User: The target is an effector-binding domain-containing protein from Propionibacteriaceae, possibly just one domain of it.

Target sequence: MSISEPEILDFPGCPTVVVRGDKVPVDELTQFMDRAFTVLGDAIKEGRFRPDDVAFSRFDEPLGRLVTLEVGFPVETGLDEVLKFGDTVVFTSQLPAGTIATAKYKGGYDGLSEGWEQFREKVSDRGYDLGSPFWEAYDVGPLPGVLEEQLVTGLAVPVTRRQ

Starting minibinder: MSKREEFREIAEENLELLRRFDYDGENIEDLVSLLLSAFANVAEYLAENGDEELREDAKEFYRKAREIVEEKLR

Co-folded model of the target and the binder:
């Protein structure tokens, strides 16, 4: 596994189409993800939005036994309206504009938390404080023929320069 | 290869990664990222290629993924 050298850049922001989970217990995550991606897929099939890039997860707070997240896709143009599929709401959100740090993690997911730790440490050592929300983009996911060491996860976190 | 066979191959690759993942009670962030990646891959394929047969196969994928996660969280 490896983590690239962080890049610090001015990110212009990106609209997204997502489903939100608020304080989802980890043992209920599969039900949440099943529901979320089923309705996102249905909305894509109905032509309600078009993904502009790979799927991502945005986290407003550190992960723990309860997970608060938005899952979905970047888009060029958001939804005309909020979509409701039963109790599931699909809405336009964003990856916020601002100064961010980015890196690529290459490797299996069993090392991803260590990759985040190394990334955050390198960014902090450059004199930046890290903020929220932070996000992961699943650049190269588990597909036929992709070895675990070939998985690529994009990491992003808002930063502010430390005085 | 048929769309159904292709979907089943994608689903099985994702399930196998999930089965092999060694959850140790402390690496919850990695488990969550794996689940999200696996579901995103399935969702992207279904959005481009989905029909009634693939929806049945997708339900089976979700059921198997849930069983694996429940075992890991015991």
């Amino acid at each position: 596994m490896s983590i690239s050298e962080p890049e610090i850049l001015d990110f212009p922001g990106c609209p997204t189409v997502v489903v939100r989970g608020d304080k989802v217990p980890v043992d209920e995550l599969t039900q949440f993800m099943d529901r979320a991606f089923t309705v996102l897929g249905d909305a894509i099939k109905e032509g309600r939005f078009r993904p502009d890039d790979v799927a991502f997860s945005r986290f407003d707070e550190p992960l723990g036994r309860l997970v608060t997240l938005e899952v979905g896709f970047p888009v060029e143009t958001g939804l005309d309206e909020v979509l409701k599929f039963g109790d599931t709401v699909v809405f336009t959100s964003q990856l916020p504009a601002g100064t961010i740090a980015t890196a690529k993690y290459k490797g299996g997911y069993d090392g991803l938390s260590e990759g985040w730790e190394q990334f955050r440490e390198k960014v902090s050592d450059r004199g930046y404080d890290l903020g929220s929300p932070f996000w992961e983009a699943y650049d190269v996911g588990p597909l036929p023929g992709v070895l675990e060491e070939q998985l690529v996860t994009g990491l992003a976190v808002p930063v502010t320069r430390r005085q | 290869m048929s769309k159904r066979e292709e979907f089943r191959e994608i689903a099985e690759e994702n399930l196998e990664l999930l089965r092999r993942f060694d959850y140790d009670g402390e690496n919850i962030e990695d488990l969550v990222s794996l689940l999200l990646s696996a579901f995103a891959n399935v969702a992207e394929y279904l959005a481009e290629n989905g029909d009634e047969e693939l929806r049945e196969d997708a339900k089976e994928f979700y059921r198997k993924a849930r069983e694996i996660v429940e075992e890991k969280l015991r």

How does this design sit?

Advisor: All structures and outcomes here are computed, with no experiment behind them. The binder's second helix carries most of the interface, presenting Leu35, Leu36 and Phe39 to a hydrophobic patch around target Met33 and Phe37, and Ser33 and Ser37 to target Glu136 and Tyr109. Its first helix lies against the target's Pro142–Pro144 loop, and its third reaches target Thr30 and Asp34. The template, meaning the best design so far, begins as this one.

User: What do the binder edits Phe21→His and Tyr62→Phe do?

Advisor: Phe21, in a loop, touches target Asp110, while Tyr62, on the third helix, meets target Asp34. This candidate ranks about level, so the template stays. His21 only grazes the target, and Phe62 keeps its contact, suggesting that the tyrosine hydroxyl is dispensable.

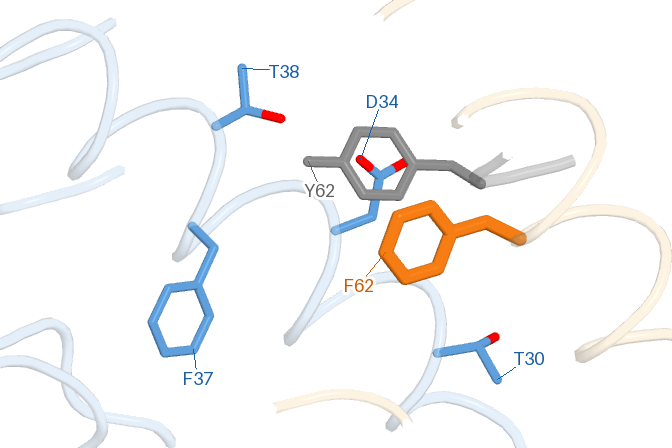
Tyr62→Phe beside target Thr30 and Asp34, with the old side chain gray, the new one orange and target residues blue. These views use one predicted model apiece and draw its polar contacts as dashes; the text counts only contacts that most of the models share.

User: And Glu9→Val with Ile10→Gln?

Advisor: Both first-helix residues touch target Pro144, and Ile10 also meets target Leu143. The pair is predicted to impair binding and is dropped. The same contacts persist, so they don't explain it. Polar glutamine may suit this nonpolar loop poorly, but neither edit is isolated.

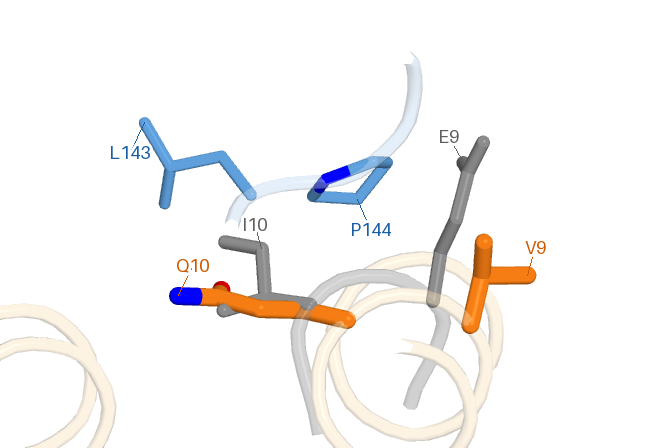
Glu9→Val and Ile10→Gln near target Leu143 and Pro144.

User: What about Phe39→Leu?

Advisor: Phe39 lies against target Thr30, Met33 and Phe37. The candidate ranks far better and becomes the template. Leu39 keeps the first two partners, while binder Asn41 and Glu44 gain contacts with target Tyr109 and Ala55. A smaller side chain, a turn from Leu36, may let the helix settle more comfortably.

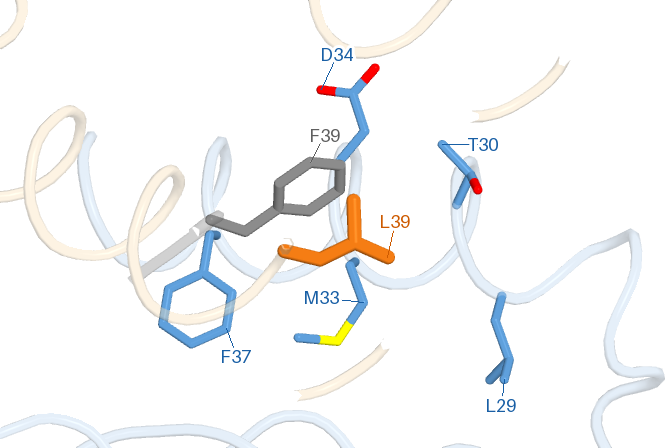
Phe39→Leu near target Thr30, Met33 and Phe37.

User: How do Ser37→Ala and Tyr62→Arg fare?

Advisor: Ser37 touches target Tyr109, and Tyr62 covers target Thr30 and Asp34. Together the edits are predicted to be very damaging, and neither is kept. Ala37 meets target Tyr109 and Tyr138. Arg62 forms a salt bridge with target Asp34 but leaves Thr30. The charge pair may not repay the lost ring, though either edit could be responsible.

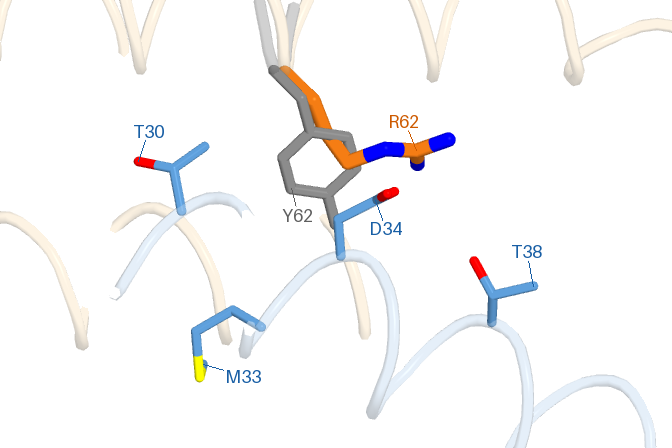
Tyr62→Arg near target Thr30 and Asp34.

User: What about Ser37→Ile with Tyr45→Met?

Advisor: Ser37 rests against target Tyr109, and Tyr45, further along the helix, brushes target Leu143. These edits are predicted to be tolerated, leaving the template unchanged. Ile37 additionally reaches target Leu112, Tyr138 and Thr153, while Met45 has no lasting partner. Lost first-helix contacts with target Pro144 may offset the gains.

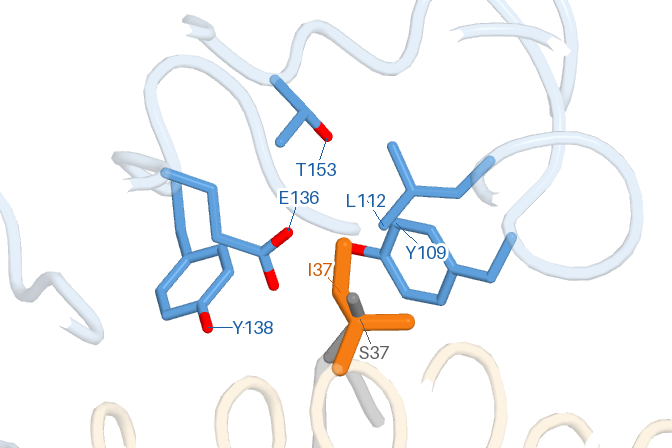
Ser37→Ile among target Tyr109, Leu112, Tyr138 and Thr153.

User: And Ser37→Ala with Arg55→Pro?

Advisor: Ser37 adjoins target Tyr109, and third-helix Arg55 sits near the similarly charged target Lys45. The ranking hardly moves, and the template stands. Ala37 keeps its partner, while Pro55 makes no stable contact. Alanine being tolerated here points toward Arg62 as the earlier problem, without proving it.

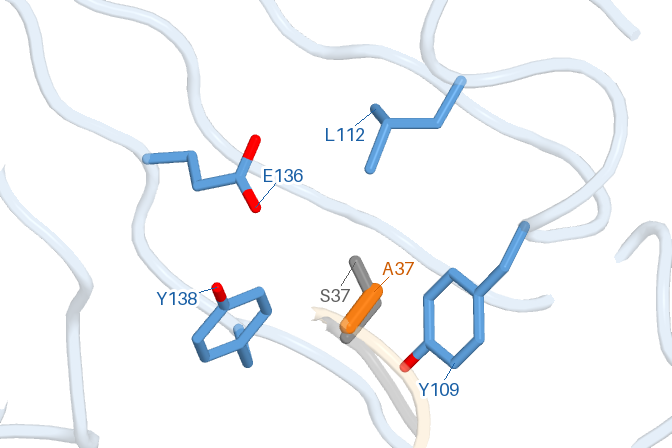
Ser37→Ala near target Tyr109 and Tyr138.

User: What does Ile28→Phe do?

Advisor: Ile28, at the start of the second helix, nestles against target Val26, Gly64 and Arg65. The candidate underperforms badly in silico and is discarded. Phe28 has the same neighbors, but binder Tyr23 loses its hydrogen bond to target Arg65, and binder Val32 and Leu36 lose target Val67 and Met33. The ring is probably too bulky for this corner.

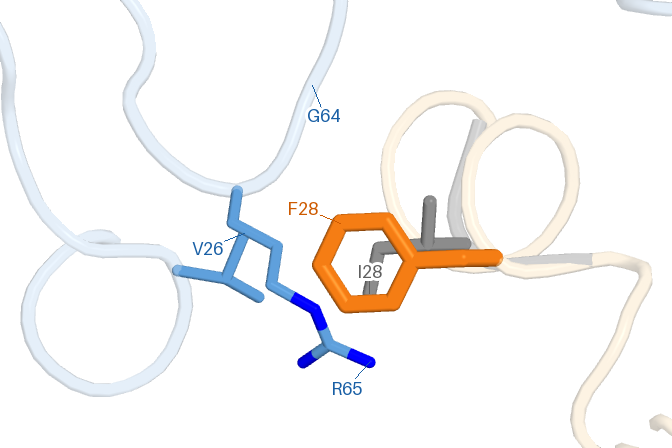
Ile28→Phe beside target Val26, Gly64 and Arg65.

User: And Tyr62→Asn?

Advisor: Tyr62 spans target Thr30 and Asp34. The edit is predicted to be harmful, so tyrosine stays. Asn62 retains both contacts and even hydrogen-bonds to target Asp34. Considering phenylalanine and arginine too, a broad aromatic face seems more valuable here than a polar bond.

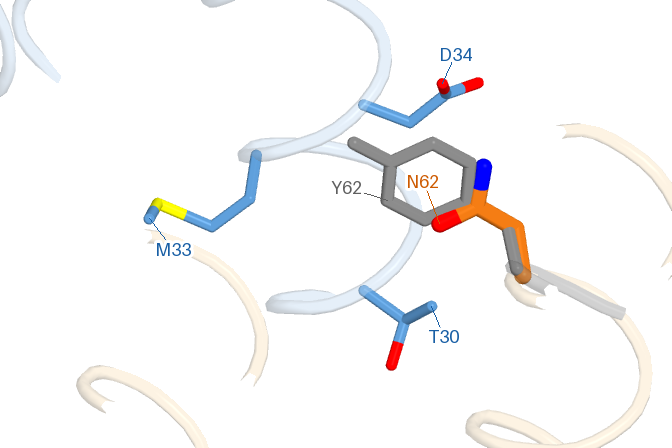
Tyr62→Asn near target Thr30 and Asp34.

User: What happens with Leu36→Ala?

Advisor: Leu36 reaches from mid-helix toward target Leu29, Met33, Phe59 and Leu69. This edit is predicted to improve binding and enters the template. The binder shifts, with Ala36 meeting target Met33 and Tyr138, and binder Asn14 hydrogen-bonding to the backbone of target Pro142. Leucine may have propped the helix away from a better position.

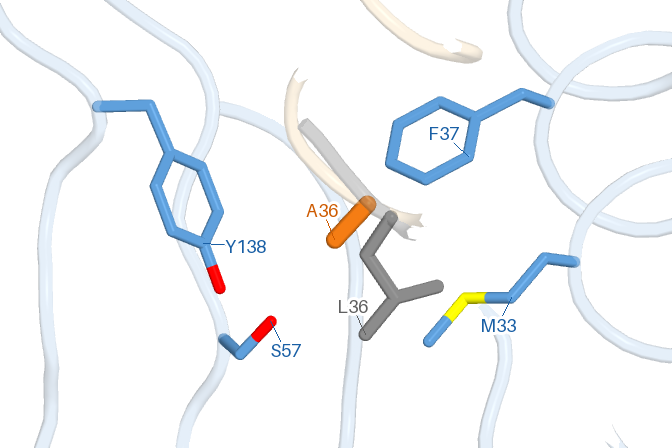
Leu36→Ala near target Met33 and Tyr138, with the old binder laid onto the new pose.

User: How about Ser37→Tyr with Arg66→Ala?

Advisor: Ser37 hydrogen-bonds to target Tyr109 and touches target Tyr138, while third-helix Arg66 meets target Thr30 and Gln31. The candidate ranks far worse and is set aside. Tyr37 trades target Tyr109 for Pro142, Ala66 retains only target Thr30, and the binder moves, breaking its Asn14 hydrogen bond. Tyrosine may overfill a site that accepted isoleucine, but the Arg66 edit could contribute.

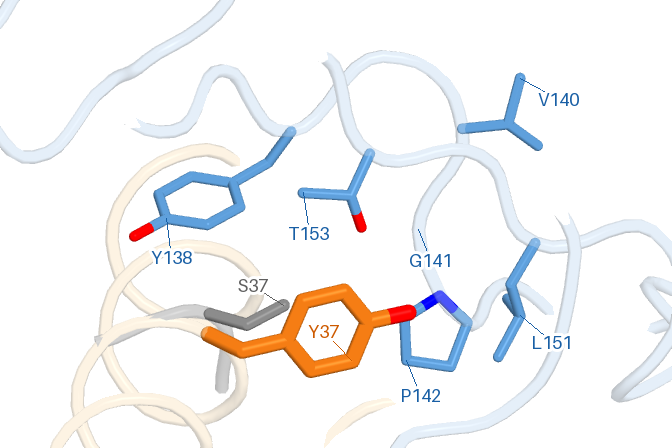
Ser37→Tyr near target Tyr138 and Pro142, with the old binder laid onto the new pose.

User: And Glu29→Gly with Leu39→Phe?

Advisor: Glu29 touches target Leu63 and Ser113, and Leu39 now meets target Met33, Asp34 and Phe37. The pair outperforms the template in silico and is carried forward. Gly29 scarcely reaches the target, while Phe39 adds target Thr30, and binder Tyr62 gains target Thr30 and Gln31. Perhaps the ring fits now that position 36 is small, though removing the glutamate could also explain the gain.

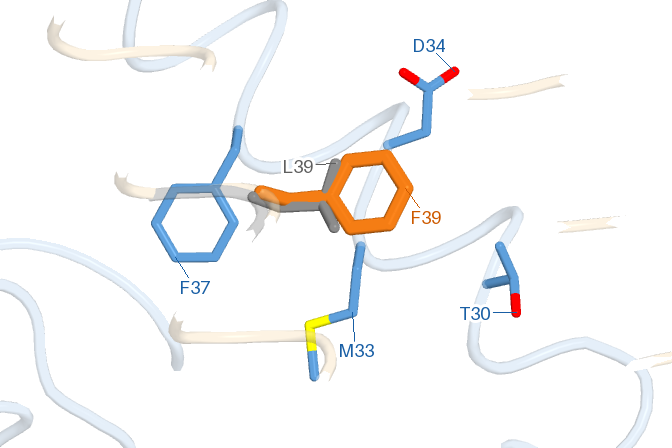
Leu39→Phe near target Thr30, Met33, Asp34 and Phe37.

User: What does Asp30→Glu do?

Advisor: Asp30 touches target Tyr109 and Asp110 and hydrogen-bonds to target Ser113, including its backbone. The edit is predicted to be harmless but no better, so aspartate remains. Glu30 preserves these interactions, suggesting that either carboxylate can reach.

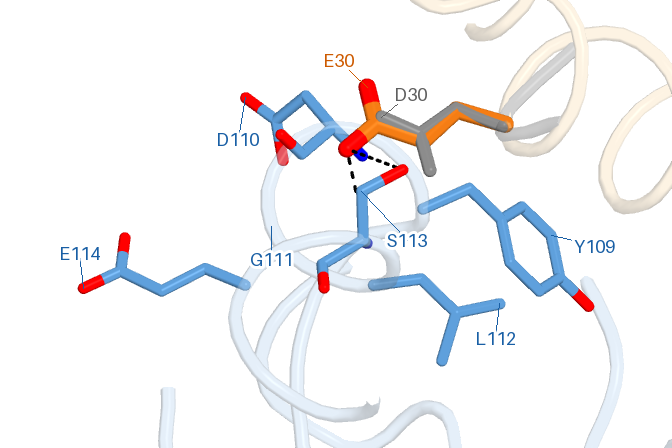
Asp30→Glu near target Tyr109, Asp110 and Ser113.

User: And Gly50→Glu?

Advisor: Gly50, in the loop after the second helix, hydrogen-bonds through its backbone to target Lys45. The candidate ranks much the same and is not adopted. Glu50 touches that lysine without the hydrogen bond or a salt bridge, apparently an even exchange.

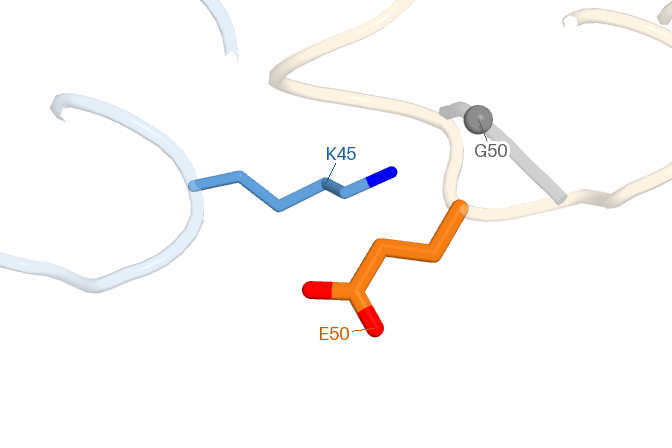
Gly50→Glu beside target Lys45.

User: What about Arg20→Phe with Asp30→Glu?

Advisor: First-helix Arg20 forms a salt bridge with target Glu148, and Asp30 bonds to target Ser113. The pair is predicted to be neutral, and the template holds. Glu30 again keeps the bonds, while Phe20 finds no consistent partner. Since Glu30 alone changed little, the salt bridge seems expendable.

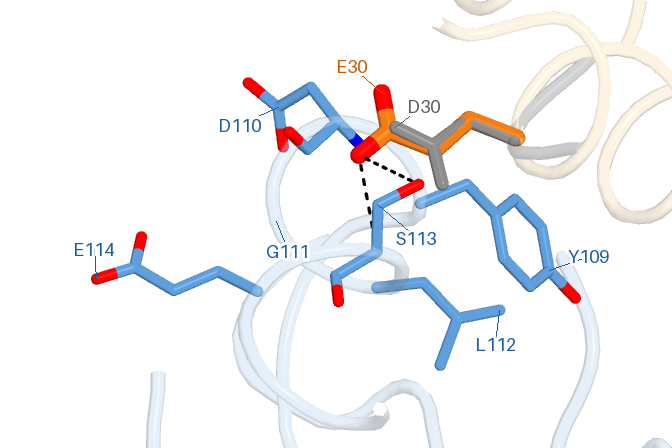
Asp30→Glu beside target Tyr109 and Ser113.

User: How does Ala36→Leu fare?

Advisor: Ala36 sits against target Met33 and Tyr138. The edit is predicted to impair binding severely, so alanine stays. Leu36 adds target Phe59 and Leu69, but binder Ile28 loses target Leu29 and Val67, and binder Tyr23 loses target Val26. Leucine again seems to wedge the helix out of place, perhaps especially beside Phe39.

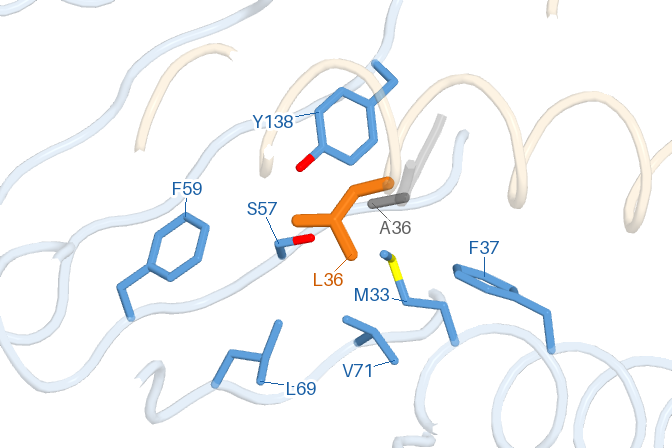
Ala36→Leu among target Met33, Phe59, Leu69 and Tyr138.

User: And Ser33→Ala?

Advisor: Ser33 touches target Tyr109 and hydrogen-bonds to target Glu136. The ranking is essentially unchanged, so serine is retained. Ala33 gives up the bond but meets target Tyr109 and Tyr138, and that nonpolar contact may compensate.

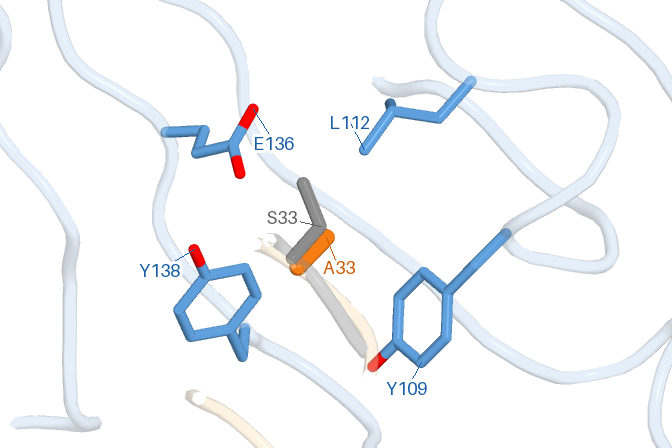
Ser33→Ala near target Tyr109, Glu136 and Tyr138.

User: Which design is best overall?

Advisor: The one carrying Glu29→Gly and Leu36→Ala, with Phe39 restored. It ranks far better than the start, and its interface is predicted with confidence.

Final sequence: MSKREEFREIAEENLELLRRFDYDGENIGDLVSLLASAFANVAEYLAENGDEELREDAKEFYRKAREIVEEKLR

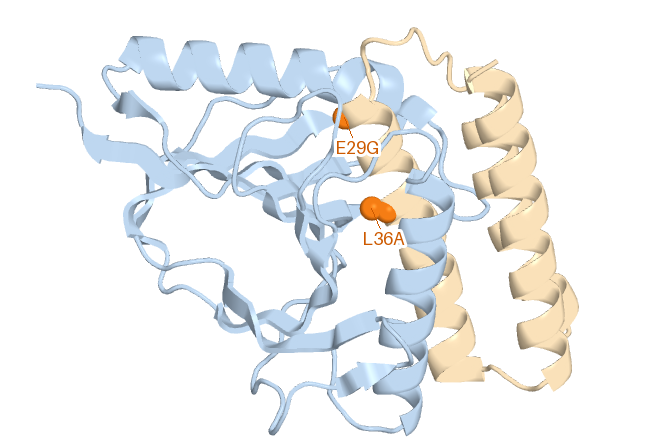
The final complex, with the target pale blue, the binder pale orange and side chains that differ from the start as orange spheres.

User: What does this target want from a binder?

Advisor: The predictions favor a closely seated second helix, with small alanine at binder position 36 facing target Met33 and Tyr138. Around it, Ile28, Val32, Leu35 and Phe39 cover the hydrophobic surface. Position 39 appears to depend on context: leucine is preferred beside Leu36, while phenylalanine works with Ala36 and Gly29.

Near target Tyr109, binder position 33 accepts serine or alanine, position 37 tolerates those or isoleucine, and position 30 takes either acidic residue to bond with target Ser113. On the flanks, the predictions favor an aromatic ring at binder position 62 and, less certainly, keeping Glu9 and Ile10 against the target's Pro142–Pro144 loop.

They argue against leucine at 36, phenylalanine at 28, probably tyrosine at 37, and trading the ring at 62 for a polar bond. Fit appears to matter more here than adding contacts.